The target is a YCII-related domain-containing protein.

Target sequence: MSTYCVEYVYDDRDDRRSEVRPEHREFLKGLLARDVLLASGPWVGPPSPEPAGGAAAGALLVLRGDSPEGVLAVLDQDPFRREGLVTERVVRRWDPVIGPWS

Starting nanobody, numbered sequentially along the chain: QVQLQESGGGLVQPGGSLRLSCAASGFTVSKATMYWVRQAPEKGLEWVSTIIPGSGITYYKDSVKGRFTVSRDNAKNTLYLQMNSLKPEDAAQYYCAAGVLTGDIERRYRGQGTQVTVSS

Structure prediction before any mutation:
């Protein structure tokens, strides 16, 4: 069992994402209760330095899993994913050497 | 390269049925999350159904549950949407979409769509 960081990149339907957010949060709370999700939250503001064309909204999710494919399959149940609000997901194995999840 | 091509749309009366097909190339449908989404005039994209890789567990928007069935034929590398008991509110351009993982990045791909028209 390893730890994975997953970045969501959202499309431009900010209003629809707001409508779906309660269901999205309930899904994530379920993962948190089962010790599958460690943390989740949206990016606040653009990256620094900001890309020339701007930056899409997104989020960071931190989960336990056995493979990148397995983590992505779990997250396929996310209402944001099922609604097609997520255009890309970047998945990387992460070793939390220092912190509460080490 | 990833390609998705939908077919099977058409004109149907309320209560009728249609089966949409999505021929995929450049990836294996059983290893990708496959989606049906739709877009009615002056509306945004609306998720309809998902089939997840491997296990093939399916999910449906509440308004189509019990009427629509998503499936795949791994030998033909093709995704299907069986639509029964069609209603006027189901009329839309229907798109097949896939989440395809390459390296660390899963990207969403979408086909050109096929039109479903429901009229009395």
């Amino acid at each position: 069992m390893s730890t994975y960081c997953v970045e969501y990149v959202y499309d431009d339907r900010d209003d629809r994402r707001s409508e779906v957010r309660p269901e999205h949060r309930e899904f994530l709370k379920g993962l948190l209760a089962r010790d599958v999700l460690l943390a989740s939250g949206p990016w606040v503001g653009p990256p620094s330095p900001e890309p020339a064309g701007g930056a899409a909204a997104g989020a960071l999710l931190v989960l336990r899993g056995d493979s990148p494919e397995g983590v992505l399959a779990v997250l396929d149940q996310d209402p944001f994913r099922r609604e097609g609000l997520v255009t890309e997901r970047v998945v990387r194995r992460w070793d939390p050497v220092i912190g509460p999840w080490s | 390269q990833v390609q998705l091509q939908e077919s099977g749309g058409g004109l149907v009366q309320p209560g009728g049925s249609l089966r949409l097909s999505c021929a995929a190339s450049g990836f294996t449908v059983s290893k990708a999350t496959m989606y049906w989404v739709r877009q009615a005039p002056e509306k945004g994209l609306e998720w309809v159904s998902t089939i997840i890789p491997g296990s093939g567990i399916t999910y449906y928007k509440d308004s189509v549950k019990g009427r629509f069935t998503v499936s795949r034929d791994n030998a033909k590398n093709t995704l299907y949407l069986q639509m029964n008991s069609l209603k006027p509110e189901d009329a839309a351009q229907y798109y097949c979409a896939a989440g395809v993982l390459t390296g660390d990045i899963e990207r969403r791909y979408r086909g050109q769509g096929t039109q479903v028209t429901v009229s009395s």

All structures and substitution effects described here are inferred by computation rather than measured.

## Candidate 1: Asp104Leu

How does the binder's Asp104Leu variant fare against the target compared with the starting design?

Result: It is predicted to fare better. The starting design has no reliable placement on the target, whereas Leu104, in the binder's CDR3 loop, rests against target Val91 and forms a backbone-to-backbone hydrogen bond with it. A nonpolar side chain plausibly suits this valine better than a charged aspartate does. Leu104 is carried forward.

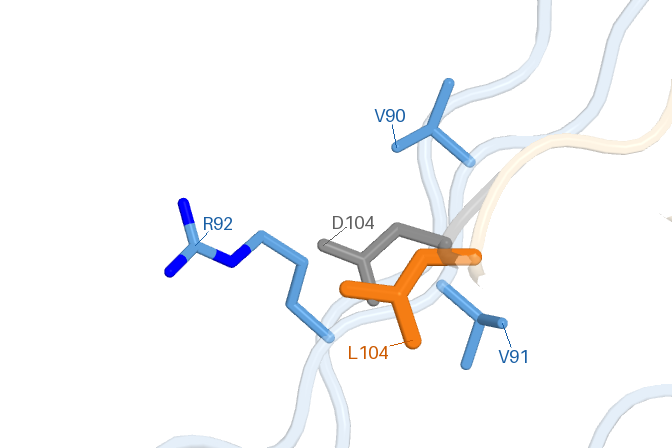
Asp104Leu near target Val90, Val91 and Arg92, with the old side chain gray, the new one orange and target residues blue. Dashes in these pictures mark polar contacts in a single prediction; some don't hold up in repeat predictions, and the text doesn't count them.

## Candidate 2: Glu106Ser

What is Glu106Ser likely to do to binding?

Result: Likely diminish it. In the best design so far, CDR3's Glu106 forms salt bridges with target Arg81 and Arg89, and also lies against Arg89 and pairs with its backbone. With serine, the binder cannot be placed with confidence, perhaps because a short, neutral side chain cannot replace those charge pairs. Glu106 stays.

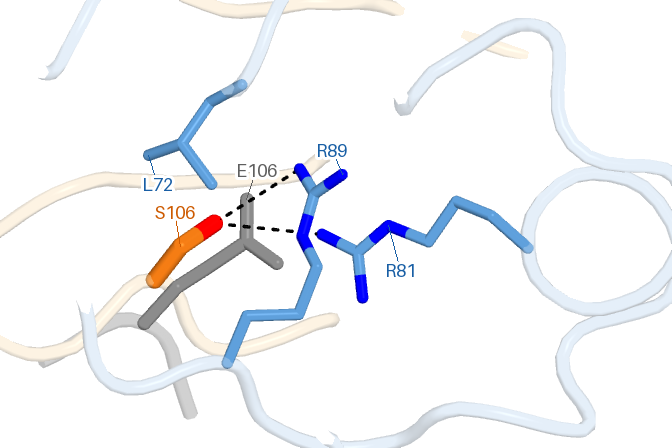
Glu106Ser with target Leu72, Arg81 and Arg89.

## Candidate 3: Leu104Gly

Is Leu104Gly tolerated without loss of affinity?

Result: No, a large loss is predicted. Binder Leu104 meets target Val91 through both packing and a backbone hydrogen bond, while the glycine variant has no dependable binding position. Removing the side chain probably costs that packing and may make CDR3 more flexible. Leu104 stays.

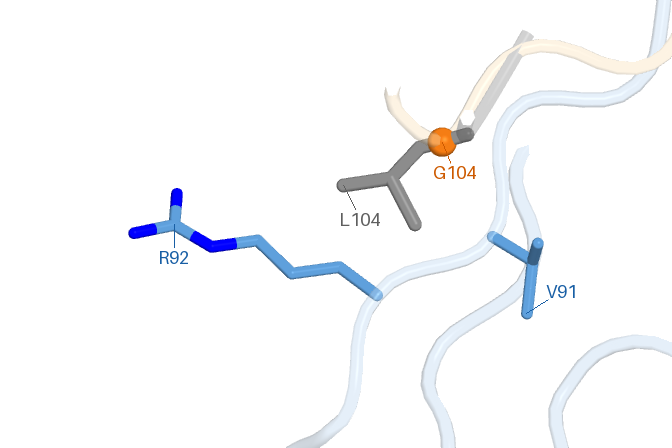
Leu104Gly beside target Val91 and Arg92.

## Candidate 4: Ile105Thr

Is Ile105Thr likely to be harmful to binding?

Result: No, likely neutral. Either residue at this CDR3 position sits against target Glu88 and Val90, although the variant loses a hydrogen bond from binder Thr33 to target Arg81. Threonine branches as isoleucine does, which may preserve the fit. With no clear gain, Ile105 stays.

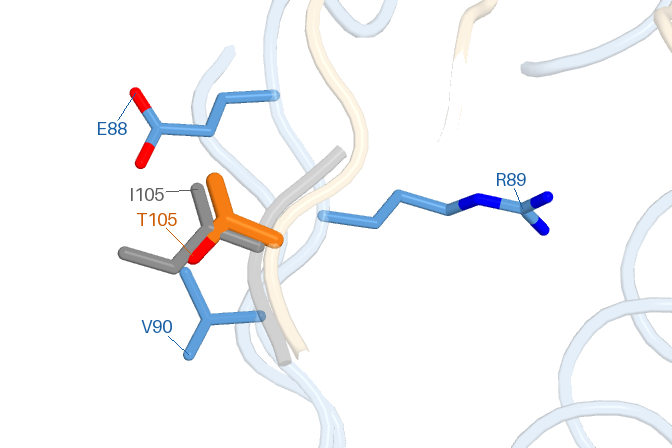
Ile105Thr alongside target Glu88, Arg89 and Val90.

## Candidate 5: Ile52Leu

What is the verdict on Ile52Leu: tighter, looser or the same binding?

Result: Tighter, by prediction. In CDR2, Ile52 only grazes target Gln77, and Leu52 grazes both Asp76 and Gln77. Elsewhere, binder Tyr35 gains a hydrogen bond to the backbone of target Arg81. Such light local contact explains little, so the benefit may come from a small adjustment of the interface. Leu52 is carried forward with Leu104.

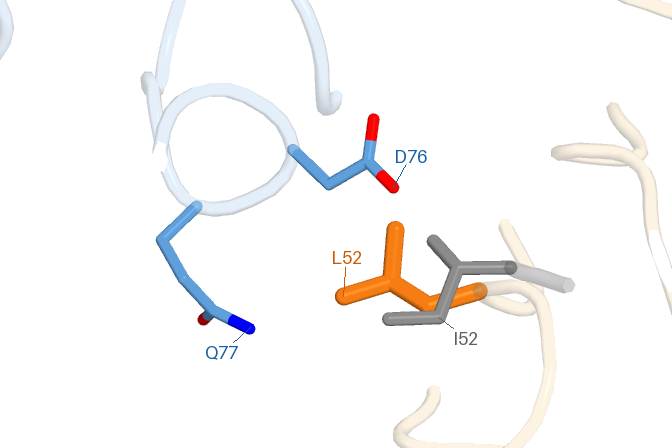
Ile52Leu near target Asp76 and Gln77.

## Candidate 6: Glu106Ser

With Leu52 in place, how does Glu106Ser fare compared with the best design so far?

Result: It is predicted to fare far worse. Serine keeps the backbone pairing with target Arg89 and hydrogen-bonds to Arg81, but gives up the salt bridges to both and the packing against Arg89. Binder Thr33 and Tyr35 also trade contacts with target Arg81 for contacts with Asp76. Glutamate's attraction to the arginines apparently outweighs its closeness to the negative Asp76. Glu106 stays.

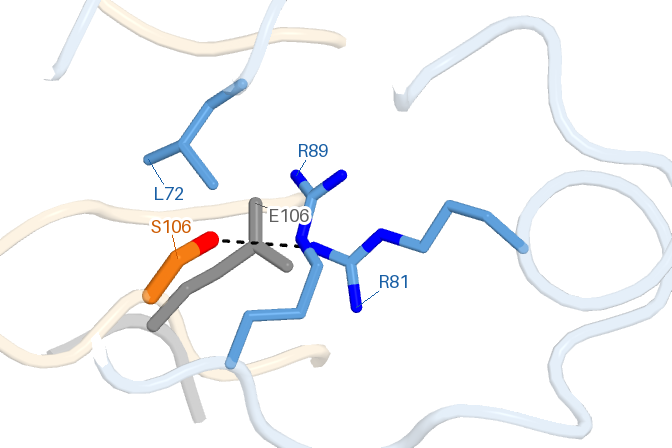
Glu106Ser among target Leu72, Arg81 and Arg89.

## Candidate 7: Thr102Val

What is Thr102Val likely to do to binding?

Result: Likely diminish it. Neither residue at this CDR3 position touches the target consistently, so direct contacts do not explain the result. Elsewhere, binder Trp47 loses a hydrogen bond to the backbone of target Arg82, and binder Arg108 loses contact with target Asp11. Threonine's hydroxyl may help shape the loop. Thr102 stays.

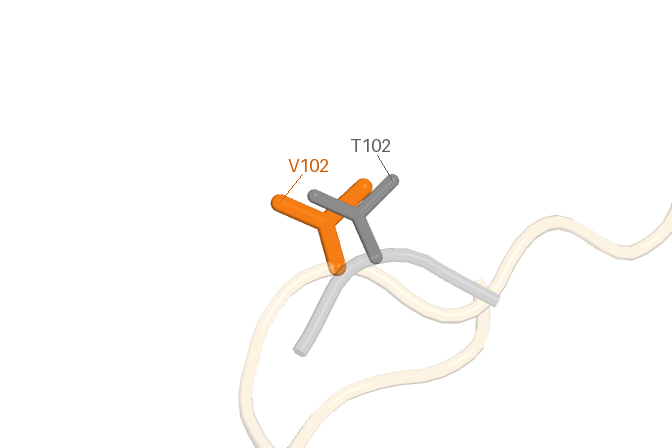
Thr102Val, with no target residue near enough to be drawn.

## Candidate 8: Leu104Asp

Is Leu104Asp tolerated without loss of affinity?

Result: No, predicted affinity falls sharply. Restoring the original aspartate preserves the backbone hydrogen bond with target Val91 but removes leucine's packing against target Pro68 and Val91. This suggests that backbone pairing alone is not enough, and that a short, charged side chain suits this nonpolar patch poorly. Leu104 stays.

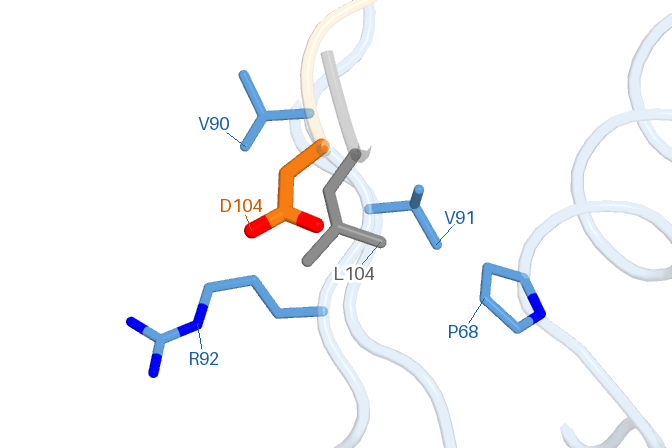
Leu104Asp with target Pro68, Val90, Val91 and Arg92.

## Candidate 9: Glu106Tyr

Is Glu106Tyr likely to be harmful to binding?

Result: Yes, likely very harmful. Glutamate bridges target Arg81 and Arg89, whereas the tyrosine variant yields no trustworthy arrangement of the complex. Both a small and a bulky neutral residue do worse here, which points to a need for negative charge. Glu106 stays.

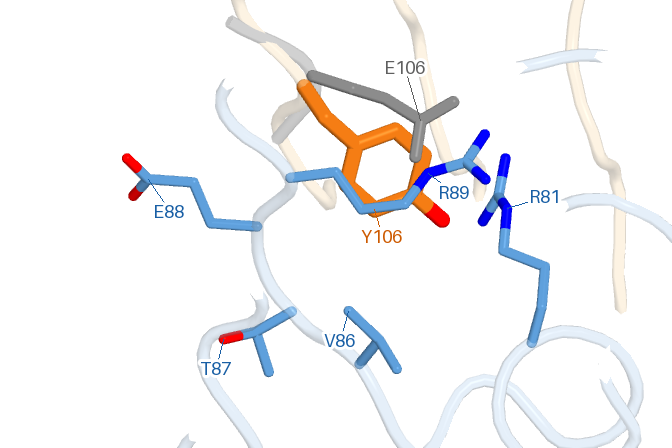
Glu106Tyr overlaid on the earlier design's pose, with target Arg81 and Val86 through Arg89.

## Candidate 10: Thr33Val

What is the verdict on Thr33Val: tighter, looser or the same binding?

Result: Looser binding is expected. In CDR1, Thr33 both touches target Arg81 and hydrogen-bonds to it. Valine has nearly the same shape and keeps the touch, but lacks the hydroxyl, so the missing hydrogen bond is the probable cost. Thr33 stays.

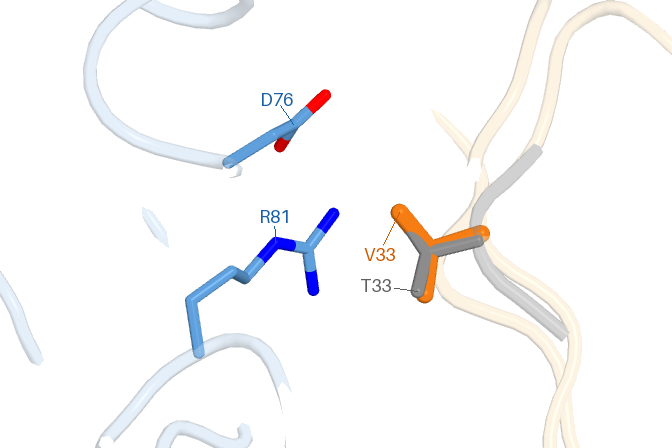
Thr33Val beside target Asp76 and Arg81.

## Candidate 11: Leu101Gln

How does Leu101Gln fare against the target compared with the best design so far?

Result: It is predicted to fare worse. CDR3's Leu101 nestles against target Leu72, while glutamine only brushes Leu72 and Val91. The polar amide seems a poor replacement for hydrophobic contact between leucines. Leu101 stays.

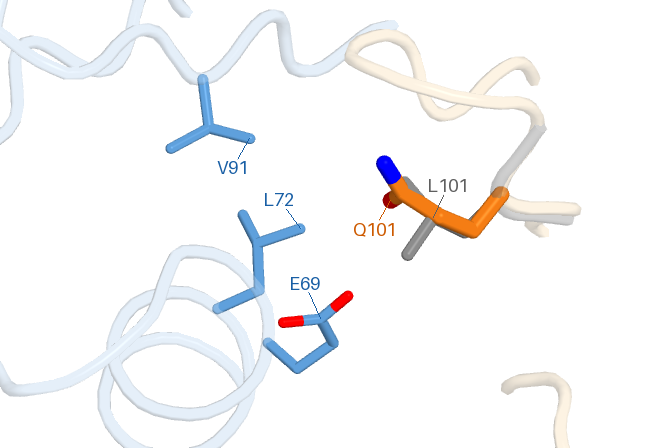
Leu101Gln near target Glu69, Leu72 and Val91.

## Candidate 12: Ile105Lys

What is Ile105Lys likely to do to binding?

Result: Likely diminish it. Lysine keeps contact with target Val90 and exchanges packing against target Glu88 for a salt bridge to it, while binder Arg108 loses contact with target Asp11. The charge pair may not repay the loss of the compact, branched shape that isoleucine and threonine share. Ile105 stays.

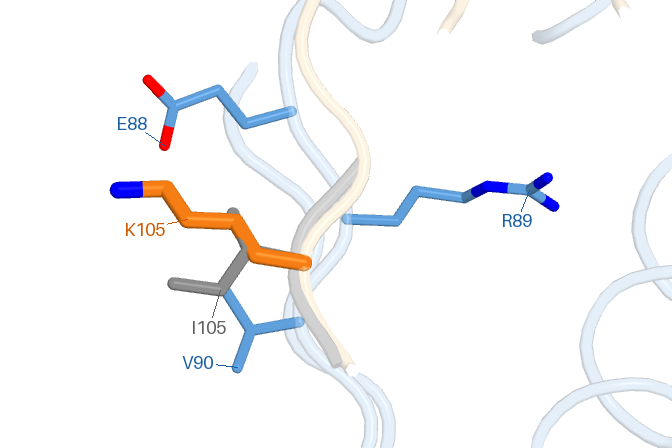
Ile105Lys alongside target Glu88, Arg89 and Val90.

## Candidate 13: Gly99Asp

Is Gly99Asp tolerated without loss of affinity?

Result: Yes, and predicted affinity even improves greatly. CDR3's Gly99 hardly reaches target Arg81, but aspartate forms a salt bridge with it, probably the main source of the gain. Binder Arg108 also gains contact with target Gly84 and a hydrogen bond to the backbone of Val86, though it now lies near the like charge of Arg81. That target arginine loses its packing with binder Thr33 and its hydrogen bonds with binder Tyr35. Asp99 is carried forward with Leu52 and Leu104.

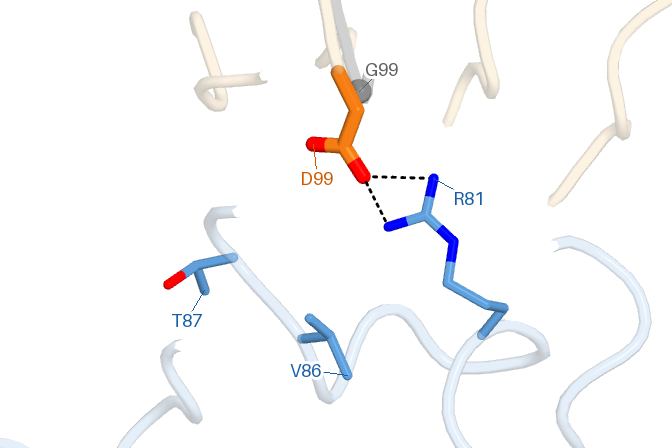
Gly99Asp with target Arg81, Val86 and Thr87.

## Candidate 14: Leu104Gln

Is Leu104Gln likely to be harmful to binding?

Result: No, likely neutral. Glutamine keeps the backbone hydrogen bond with target Val91 and leans on target Arg92 in place of Val91. Taken with the glycine and aspartate results, this suggests that an uncharged side chain long enough to pack is sufficient, at least with binder Asp99 present. Leu104 stays.

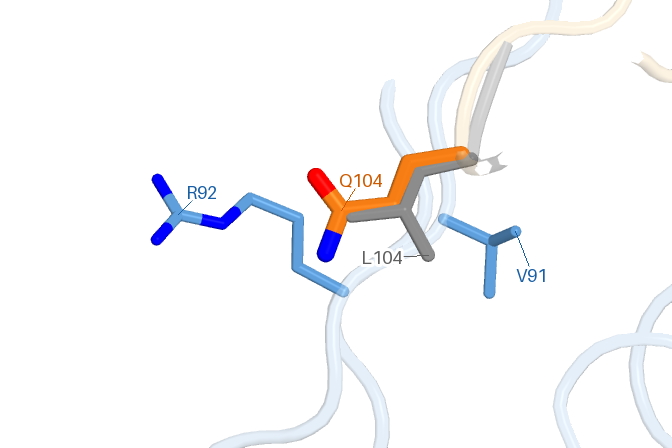
Leu104Gln beside target Val91 and Arg92.

## Candidate 15: Leu52Asn

What is the verdict on Leu52Asn: tighter, looser or the same binding?

Result: About the same, as modelled. Both residues merely skim target Asp76 and Gln77, so hydrophobicity seems unimportant here. Both also branch farther from the backbone than the original isoleucine, which may matter, though the contacts do not establish it. Leu52 stays.

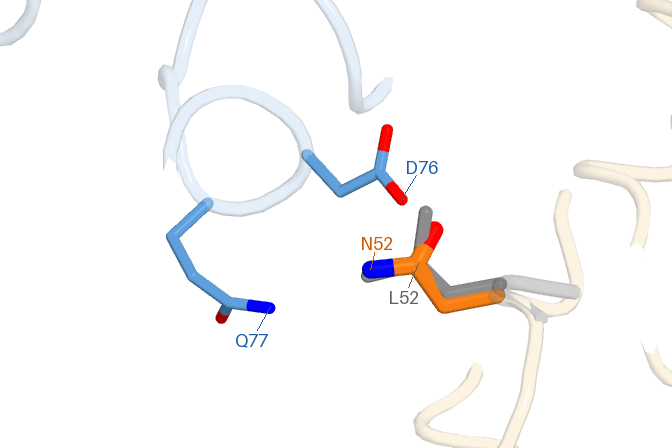
Leu52Asn near target Asp76 and Gln77.

## Candidate 16: Glu106Asp

How does Glu106Asp fare against the target compared with the best design so far?

Result: It is predicted to fare worse. Aspartate retains the salt bridges to target Arg81 and Arg89, along with the packing and backbone pairing at Arg89, so these contacts do not explain the drop. Among the shifts nearby, binder Arg107 loses packing against target Glu88, and binder Asp99 gains it against target Arg81. The shorter side chain may force the loop to adjust to reach the same partners. Glu106 stays.

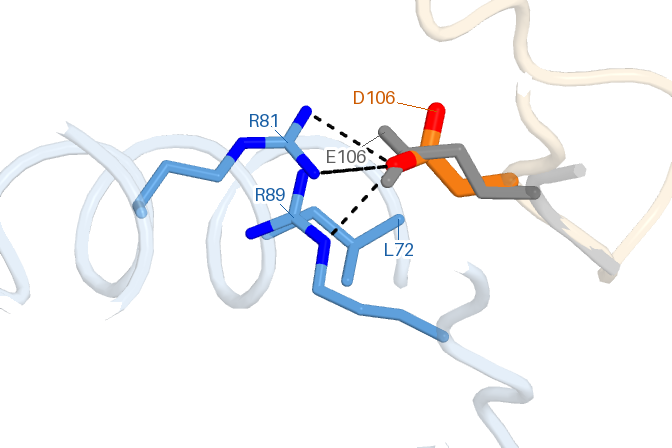
Glu106Asp with target Leu72, Arg81 and Arg89.

## What this target wants from a binder

The best design overall combines Ile52Leu, Gly99Asp and Asp104Leu. It has a confidently modelled interface and is predicted to bind far better than the starting design.

Final sequence: QVQLQESGGGLVQPGGSLRLSCAASGFTVSKATMYWVRQAPEKGLEWVSTILPGSGITYYKDSVKGRFTVSRDNAKNTLYLQMNSLKPEDAAQYYCAADVLTGLIERRYRGQGTQVTVSS

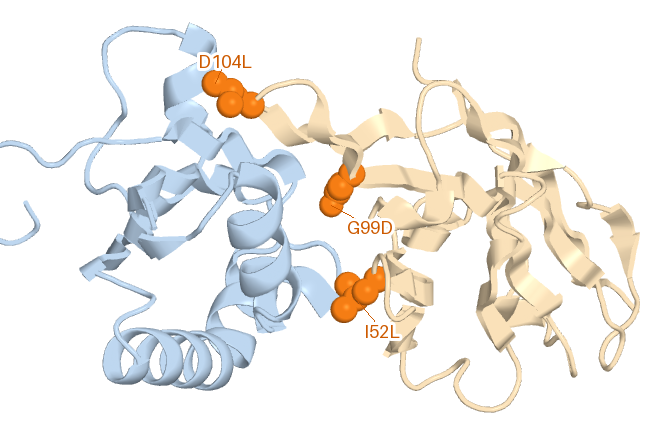
The whole final complex, with the target pale blue, the binder pale orange and the side chains that differ from the start as orange spheres.

The predictions favor a CDR3 that runs along the target's strand, with binder Leu104, Glu106 and Arg108 pairing backbone to backbone with target Val91, Arg89 and Thr87, respectively. They strongly favor negative charge facing the target's arginines: binder Asp99 toward Arg81, and binder Glu106 toward both Arg81 and Arg89. Binder Arg107 adds a salt bridge to target Glu88, and binder Tyr35, Trp47, Thr50 and Tyr59 meet target Arg82 through Gly84, though no candidate tests these positions.

Elsewhere on the binder, the predictions favor a hydroxyl at 33, a hydrophobic side chain at 101, leucine or glutamine at 104, and a compact, branched residue at 105. Leucine or asparagine serves at 52, and threonine is preferred to valine at 102 despite making no steady contact. They argue against neutralizing or shortening Glu106, placing glycine or aspartate at 104, and using valine at 33, glutamine at 101 or lysine at 105, even though that lysine adds a salt bridge.